# Changing a minibinder's interface, mutant by mutant

The target is a bacterial large polyvalent protein associated domain-containing protein, or one domain of it: MMYPYMTLADETEIVHSQIIEKDGMRKVIVNFERPTEDGFDSARCELPDYKWTERQGYSDEEIAMFEELLHNNAHLLYRYAENGGIQIA

The starting minibinder has 69 residues: GIVYTEETFRSPNFGVDGFNRLLKEENPEVLREVVRILERIVDEHAERYSPYQMRYIRHTLKLLRKKLQ

Backbone model:
């Protein structure tokens, strides 16, 4: 289940998973999703390793900005992922 | 083909990848059935879905309606 976190000016919605405990790690999956005239652009990043597992439609520059955003927001994303994300504005 | 039902769209595993795949569907009979399902969700069942789910449902419905005109 994915929980809303933030909507950017270009209508990219940033959503996150709950904590996923796998391989001795506490992972949070973050998706970036933008409505387009033909469907949706998407990208997916796994924390804490900052591993990009999917990208469709976003540029290298946009992914770089998203990665910087994730570094700046990782603590809050983990805090909300622990709490189920229900109260995120 | 994938068979689409309301349960498809309620699933937490049906996300952007699923909607993009659906939007690539070319069979007009499948697309018309999906439109009927999504319209029912929007008109009668919207309270059963998160605002996040409804964002993708409404956008997809808009695109499918244009495709079928």
């Amino acid at each position: 289940m994915m929980y809303p976190y933030m909507t950017l000016a270009d209508e990219t919605e940033i959503v996150h998973s709950q904590i996923i405990e796998k391989d001795g790690m506490r992972k949070v999956i973050v998706n970036f999703e933008r409505p387009t005239e033909d469907g949706f652009d998407s990208a997916r990043c796994e924390l804490p390793d900052y591993k990009w597992t999917e990208r469709q439609g976003y540029s290298d520059e946009e992914i770089a900005m998203f990665e910087e955003l994730l570094h700046n927001n990782a603590h809050l994303l983990y805090r909300y992922a622990e709490n189920g994300g229900i109260q995120i504005a | 083909g994938i068979v689409y039902t309301e349960e498809t769209f309620r699933s937490p595993n049906f996300g952007v990848d699923g909607f993009n795949r659906l939007l690539k569907e070319e069979n007009p009979e499948v697309l018309r059935e999906v439109v009927r399902i999504l319209e029912r969700i929007v008109d009668e069942h919207a309270e059963r879905y998160s605002p996040y789910q409804m964002r993708y449902i409404r956008h997809t419905l808009k695109l499918l309606r244009k495709k079928l005109q």

The target's site combines nonpolar residues (M1, M2, V15, P35, F40) with acidic ones (E13, E33, E37, D38, E54), spread over strands and loops. The binder meets it mainly through helices 2 and 4.

All structures and effects on binding here are computed, not measured. Each mutant is compared with its parent, the best design so far. Residues belong to the binder unless marked as the target's.

## Y to L at position 56, T to S at position 60

Problem: Suppose someone makes these changes. Is that an upgrade for binding?

Solution: Yes, a predicted upgrade, and this mutant becomes the parent. In helix 4, Y56 lies against target E33 and F40 and hydrogen-bonds to the glutamate. L56 keeps only the F40 contact, suggesting that this hydrogen bond is dispensable. Position 60 grazes target F40 either way.

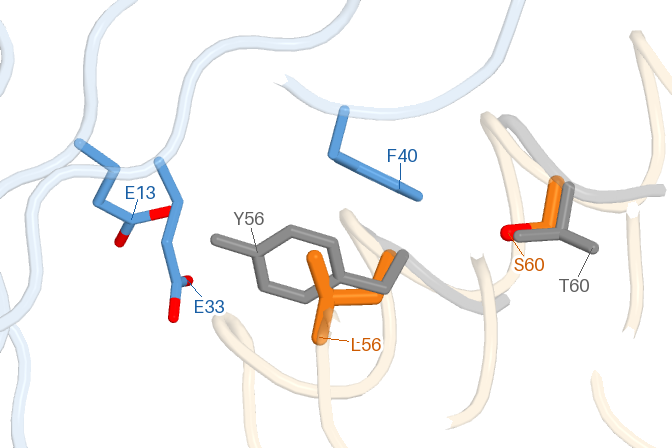
Y to L at position 56 and T to S at position 60 (old gray, new orange) near target E33 and F40 (blue). In every panel, a dashed line is a polar contact in that particular model; the text goes by what most predictions agree on, which may be fewer bonds.

## V to K at position 16, N to L at position 20, Y to G at position 52

Problem: Does this mutant enhance binding?

Solution: No, predicted binding falls sharply, and no reliable complex emerges. In the parent, V16 rests on target E33 and F40, N20 hydrogen-bonds to the target's F40 backbone, and Y52 covers target M2, V15 and E33. Leucine's side chain cannot hydrogen-bond, and glycine offers nothing to pack.

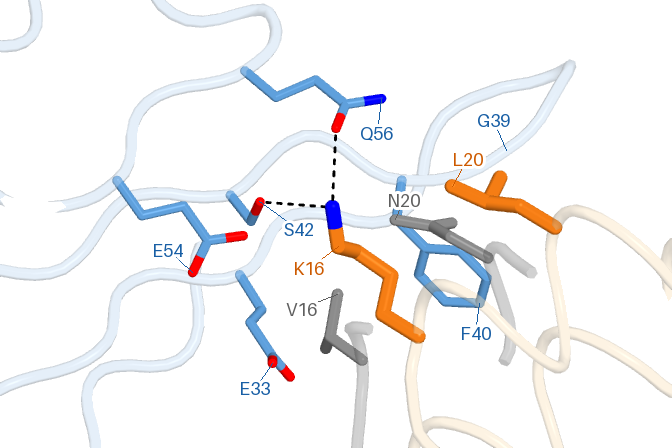
V to K at position 16 and N to L at position 20 near target E33 and F40.

## E to R at position 26, H to R at position 45, L to V at position 63

Problem: Pick the word for this mutant's binding: stronger or weaker?

Solution: Stronger, as modelled, making it the new parent. Position 63 shifts its packing from target E37 to D38, and K66 gains a salt bridge to target E37. Neither arginine makes steady contact, though added positive charge may suit the acidic site.

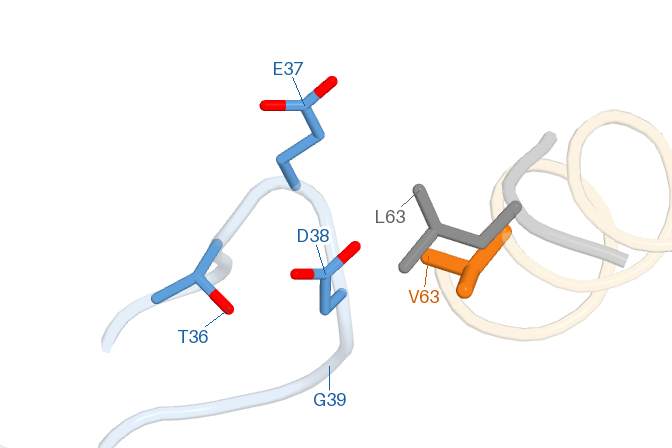
L to V at position 63 near target E37 and D38.

## V to N at position 16, S to Q at position 50, K to R at position 66

Problem: Do these changes favour or disfavour binding?

Solution: They strongly disfavour predicted binding, leaving the binder's placement uncertain. Polar asparagine may fit poorly where V16 meets the target's F40 ring. However, S50, which skims target M1, and the salt-bridging K66 change too.

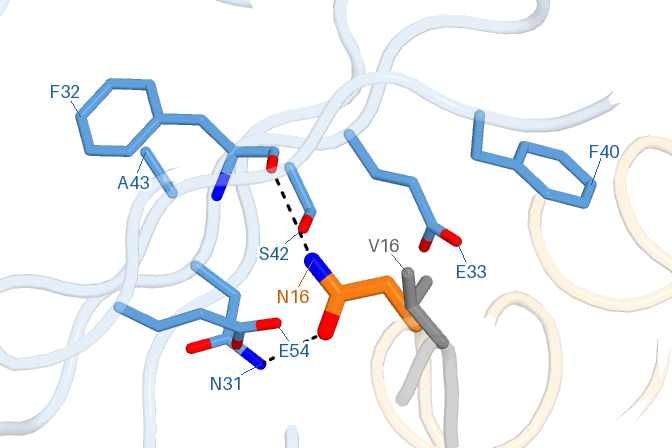
V to N at position 16 near target E33, F40 and S42.

## L to Q at position 23, Q to H at position 53, L to I at position 56

Problem: Would swapping these in be an upgrade?

Solution: No, a large predicted downgrade. Q23 hydrogen-bonds to the target's D38 backbone, where leucine only brushes the loop, but N20 loses its hold on target F40 and Y52 leaves target M2. Those losses may outweigh the gain. I56 still meets target F40, and position 53 makes no steady contact.

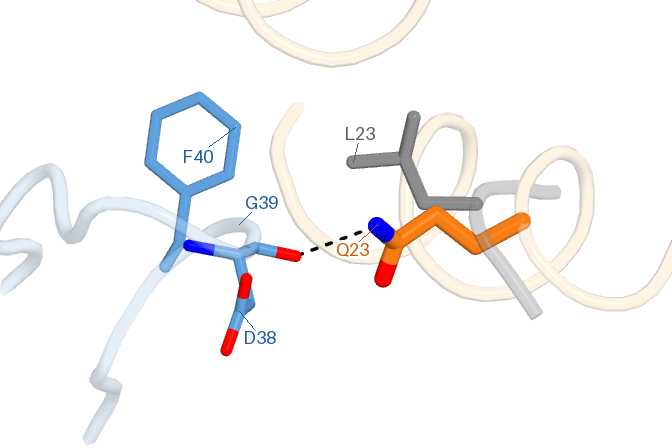
L to Q at position 23 near target D38, G39 and F40.

## N to W at position 20, K to R at position 66

Problem: Does this pair enhance binding?

Solution: No, it greatly reduces computed binding. W20 lies against target Q56, giving up asparagine's packing and backbone hydrogen bond at target F40. R66 forms salt bridges to both target E37 and D38, apparently without compensating.

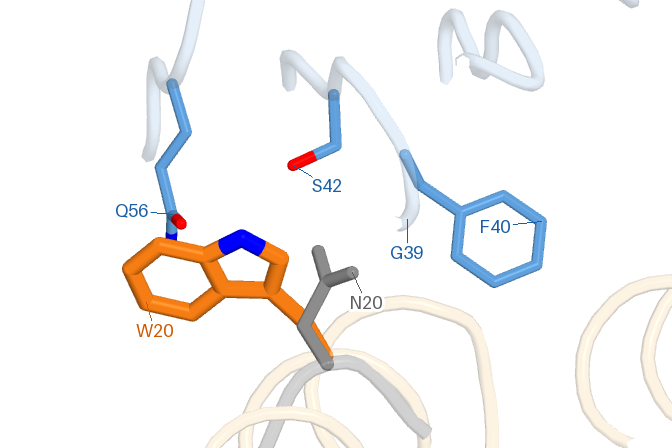
N to W at position 20 near target F40 and Q56.

## R to H at position 55, H to E at position 59

Problem: Is binding stronger or weaker?

Solution: Much weaker in the prediction, with no dependable bound structure. The parent's R55 forms a salt bridge with target E13, while H59 sits against target P35 and F40 and hydrogen-bonds to the backbone of target T36 and G39. Removing a positive charge and adding a negative one probably suits this acidic surface badly.

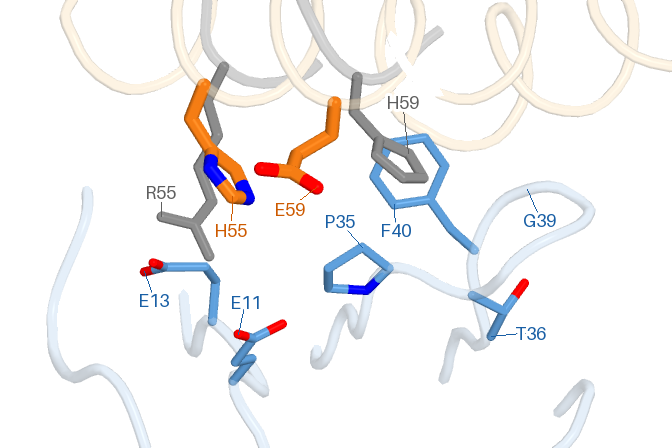
R to H at position 55 and H to E at position 59 near target E13, P35 and F40.

## N to T at position 20, L to A at position 56

Problem: Are these changes favourable or unfavourable for binding?

Solution: Unfavourable, as modelled. N20 and L56 both press against target F40, whereas the shorter replacements scarcely reach it, and the backbone hydrogen bond disappears. The ring seems to need closer cover.

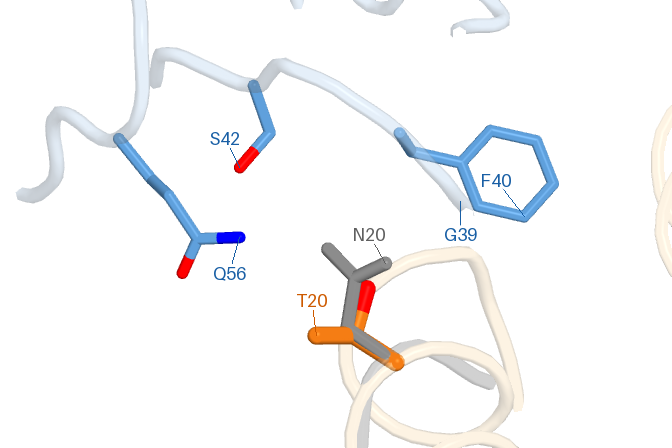
N to T at position 20 near target F40 and Q56.

## S to M at position 50, P to A at position 51, V to S at position 63

Problem: Suppose these three go in. Is that an upgrade?

Solution: No, a steep predicted downgrade. M50 settles against target M1, position 51 stays out of steady contact, and S63 trades packing on target D38 for a hydrogen bond to the target's E37 backbone. These contacts do not explain so large a drop.

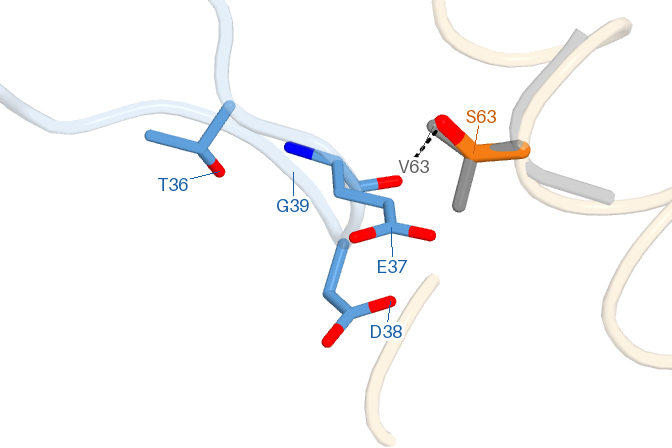
V to S at position 63 near target E37 and D38.

## D to E at position 17, H to S at position 59, V to R at position 63

Problem: Does this combination enhance binding?

Solution: No, expected binding drops greatly, and the binder cannot be placed reliably. Serine is probably too short to reproduce H59's loop contacts. E17 keeps the negative charge of D17, which pairs with target R44 but lies near target E54, while R63 adds bulk where valine meets target D38.

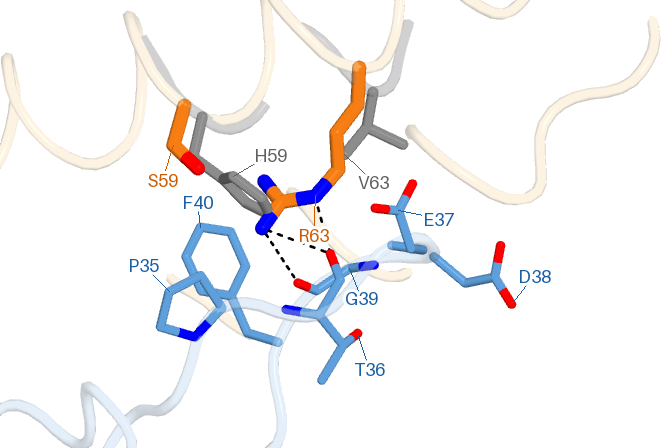
H to S at position 59 and V to R at position 63 near target P35, D38 and F40.

## V to R at position 16, D to K at position 17, N to S at position 20

Problem: Which word fits this mutant's binding: stronger or weaker?

Solution: Weaker, by prediction. R16 keeps valine's packing and adds a salt bridge to target E54. But K17 loses the bridge to target R44, S20 hardly reaches target F40, and Y52 stops packing against target M2 and E33. One new charge pair seems insufficient to offset that.

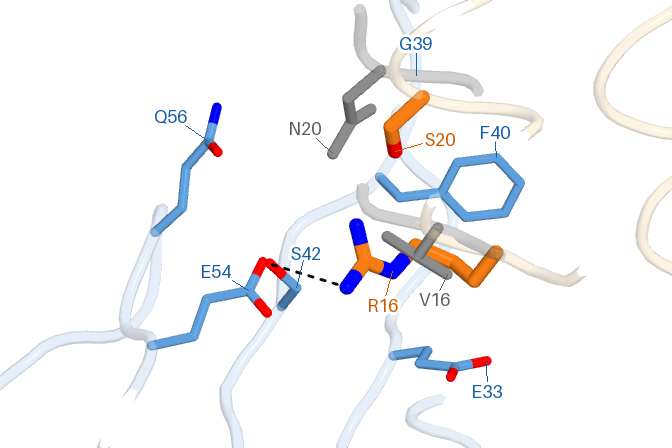
V to R at position 16 and N to S at position 20 near target F40 and E54.

## D to K at position 17, S to E at position 50, V to R at position 63

Problem: Does this set favour or disfavour binding?

Solution: It heavily disfavours modelled binding. The changes remove D17's pairing with target R44, put an acid near target M1 and replace the compact valine beside target D38. Without a trustworthy complex, the cause remains open.

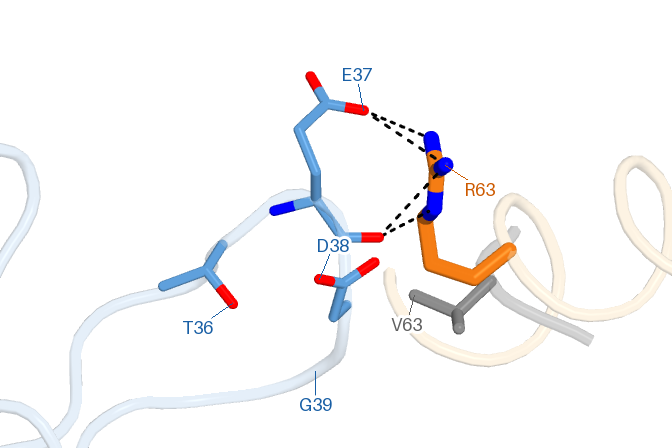
V to R at position 63 near target E37 and D38.

## D to Q at position 17, Y to R at position 52, V to Y at position 63

Problem: Would these swaps upgrade binding?

Solution: No, they are a major computed downgrade. Q17 trades the bridge to target R44 for a hydrogen bond to target E54, and Y63 still meets target D38. R52 keeps target M2 and forms a salt bridge with target E33, but loses target V15, hinting that this patch prefers an aromatic ring.

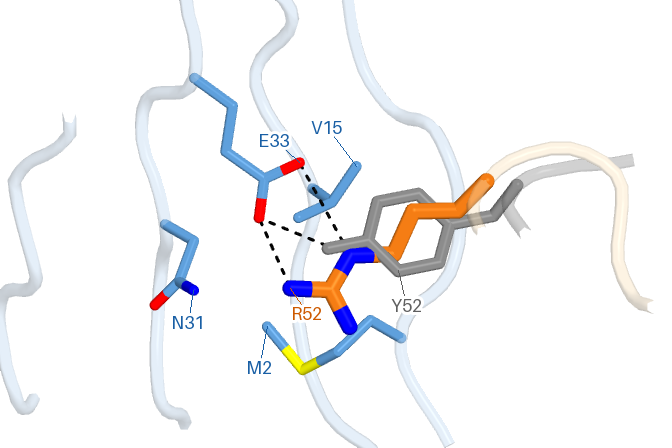
Y to R at position 52 near target M2, V15 and E33.

## P to Q at position 51, H to V at position 59

Problem: Do these two changes enhance binding?

Solution: No, predicted binding is greatly reduced. V59 preserves the packing against target P35 and F40 but cannot make histidine's hydrogen bonds to the loop backbone, so packing alone seems inadequate. Q51 only brushes target I88.

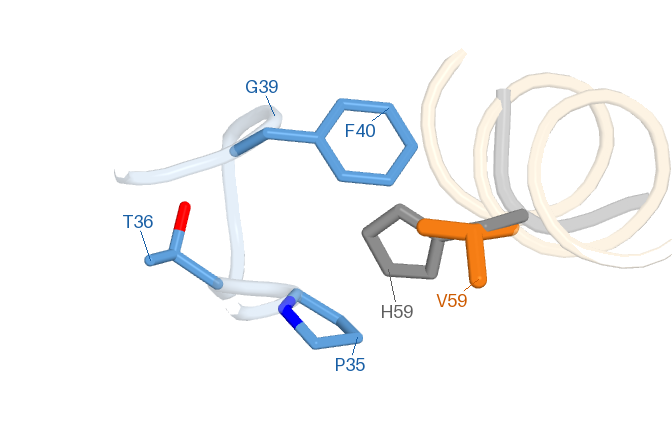
H to V at position 59 near target P35, T36, G39 and F40.

## V to I at position 16, H to R at position 59

Problem: Stronger or weaker binding?

Solution: Weaker, as computed. Both replacements keep their packing partners, and R55 gains a salt bridge to target E33. Yet R59 lacks histidine's backbone hydrogen bonds, and N20 moves from target F40 to S42. Losing these anchors is a plausible cause.

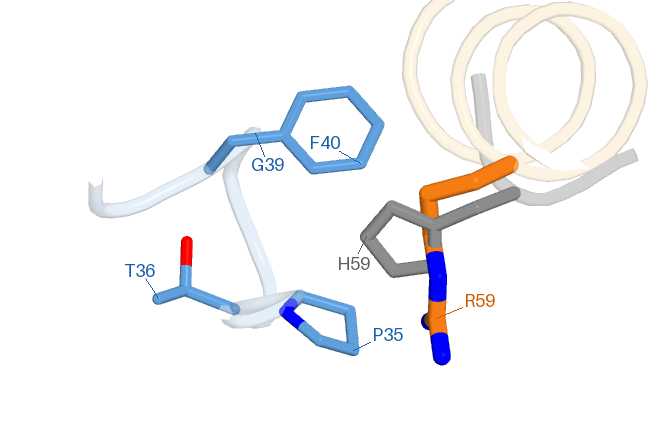
H to R at position 59 near target P35, T36, G39 and F40.

## D to R at position 17, P to A at position 51, Y to W at position 52

Problem: Do these changes favour or disfavour binding?

Solution: They strongly favour predicted binding, and this mutant becomes the parent. R17 gives up target R44 but turns a like-charge encounter with target E54 into a salt bridge. W52 keeps the hydrogen bond to target E33 and spreads its larger ring over target M1 as well as M2 and V15. A51 makes no steady contact.

Elsewhere, P12 gains a backbone-to-backbone hydrogen bond with target M1, V16 reaches target S42, and L23 closes on target F40. Charge matching and broader packing may both help, but neither is tested alone.

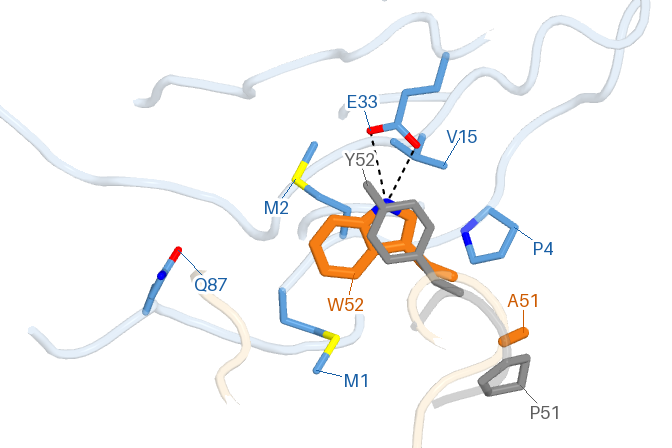
P to A at position 51 and Y to W at position 52 near target M1, M2, V15 and E33.

## F to Y at position 19, L to V at position 56, S to I at position 60

Problem: Suppose someone introduces these. Is that an upgrade?

Solution: No, a large modelled downgrade. Y19 loses most of phenylalanine's contact with target F40, while V56 still meets that ring and position 60 still grazes it. P12 also loses target M1, suggesting that local repacking can unsettle other parts of the interface.

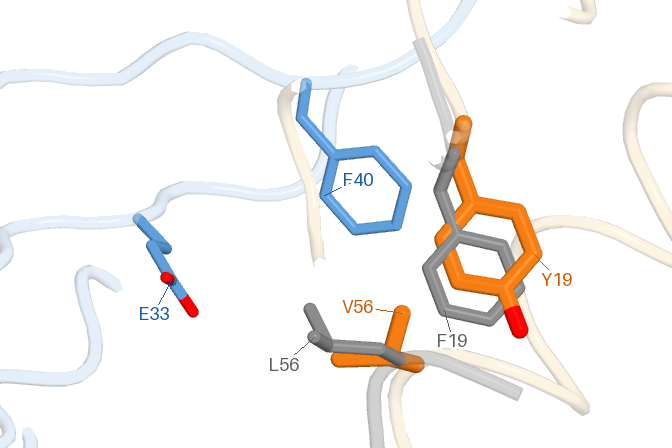
F to Y at position 19 and L to V at position 56 near target E33 and F40.

## R to H at position 55, L to D at position 56, H to V at position 59

Problem: Does this mutant enhance binding?

Solution: No, predicted binding falls steeply, with no convincing bound arrangement. Helix 4 loses the arginine that pairs with target E13 and the histidine that holds the target's loop, and gains an acid where leucine meets target F40. Any of these could contribute.

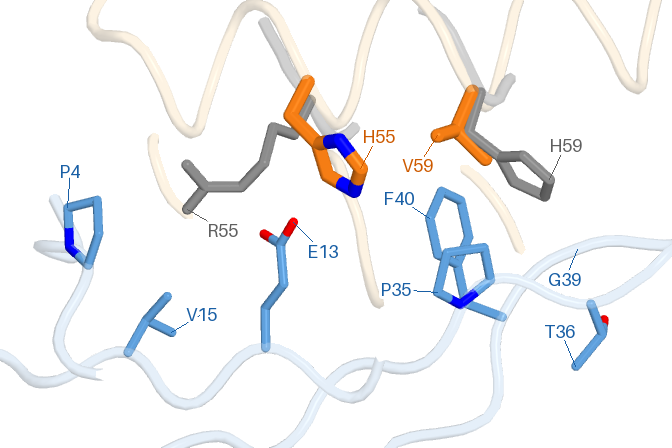
R to H at position 55 and H to V at position 59, laid onto the parent's pose, near target E13, P35 and F40.

## P to A at position 12, L to H at position 56

Problem: Is this mutant's binding stronger or weaker?

Solution: Far weaker, as predicted. A12 touches target M2 in place of proline's packing and backbone hydrogen bond at target M1. H56 still meets target F40, but L23 no longer packs there. Both the altered loop contact and the more polar ring may be costly.

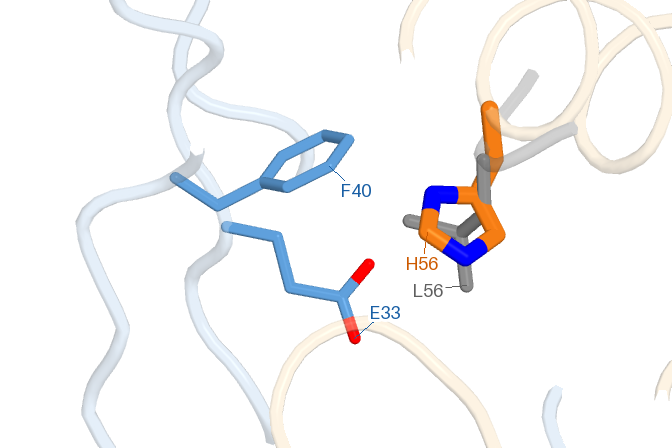
L to H at position 56 near target E33 and F40.

## What this target wants from a binder

The best design in these predictions carries R17, R26, R45, A51, W52, L56, S60 and V63: GIVYTEETFRSPNFGVRGFNRLLKERNPEVLREVVRILERIVDERAERYSAWQMRLIRHSLKVLRKKLQ

Its predicted binding is far better than the starting design's, and its interface is modelled with confidence.

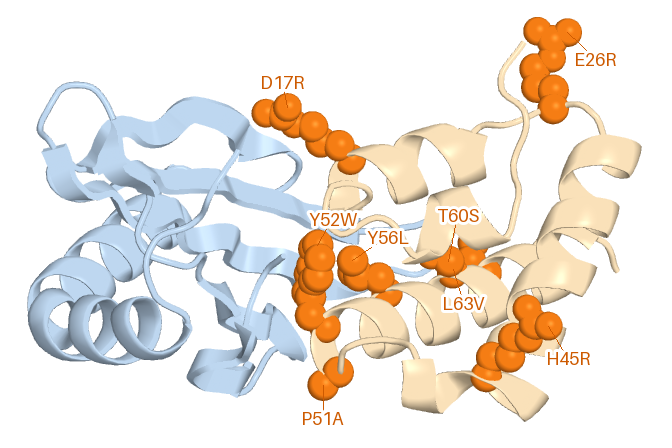
The final complex, with the target pale blue, the binder pale orange and side chains that differ from the start as orange spheres.

Every mutant combines changes, so preferences at single positions are inferences. The predictions favour nonpolar cover around target F40, supplied by V16, F19, L23 and L56. They favour N20 and H59, which both pack there and hydrogen-bond to the target's backbone. A large aromatic residue, W52, suits target M1, M2 and V15, with P12 holding the target's N terminus. R17 and R55 pair with target E54 and E13 respectively, and compact V63 rests on target D38.

The predictions argue against replacing N20 or H59, removing the ring at position 52, or making position 56 small or polar. They also argue against gaining a salt bridge at the expense of these packing contacts and backbone hydrogen bonds.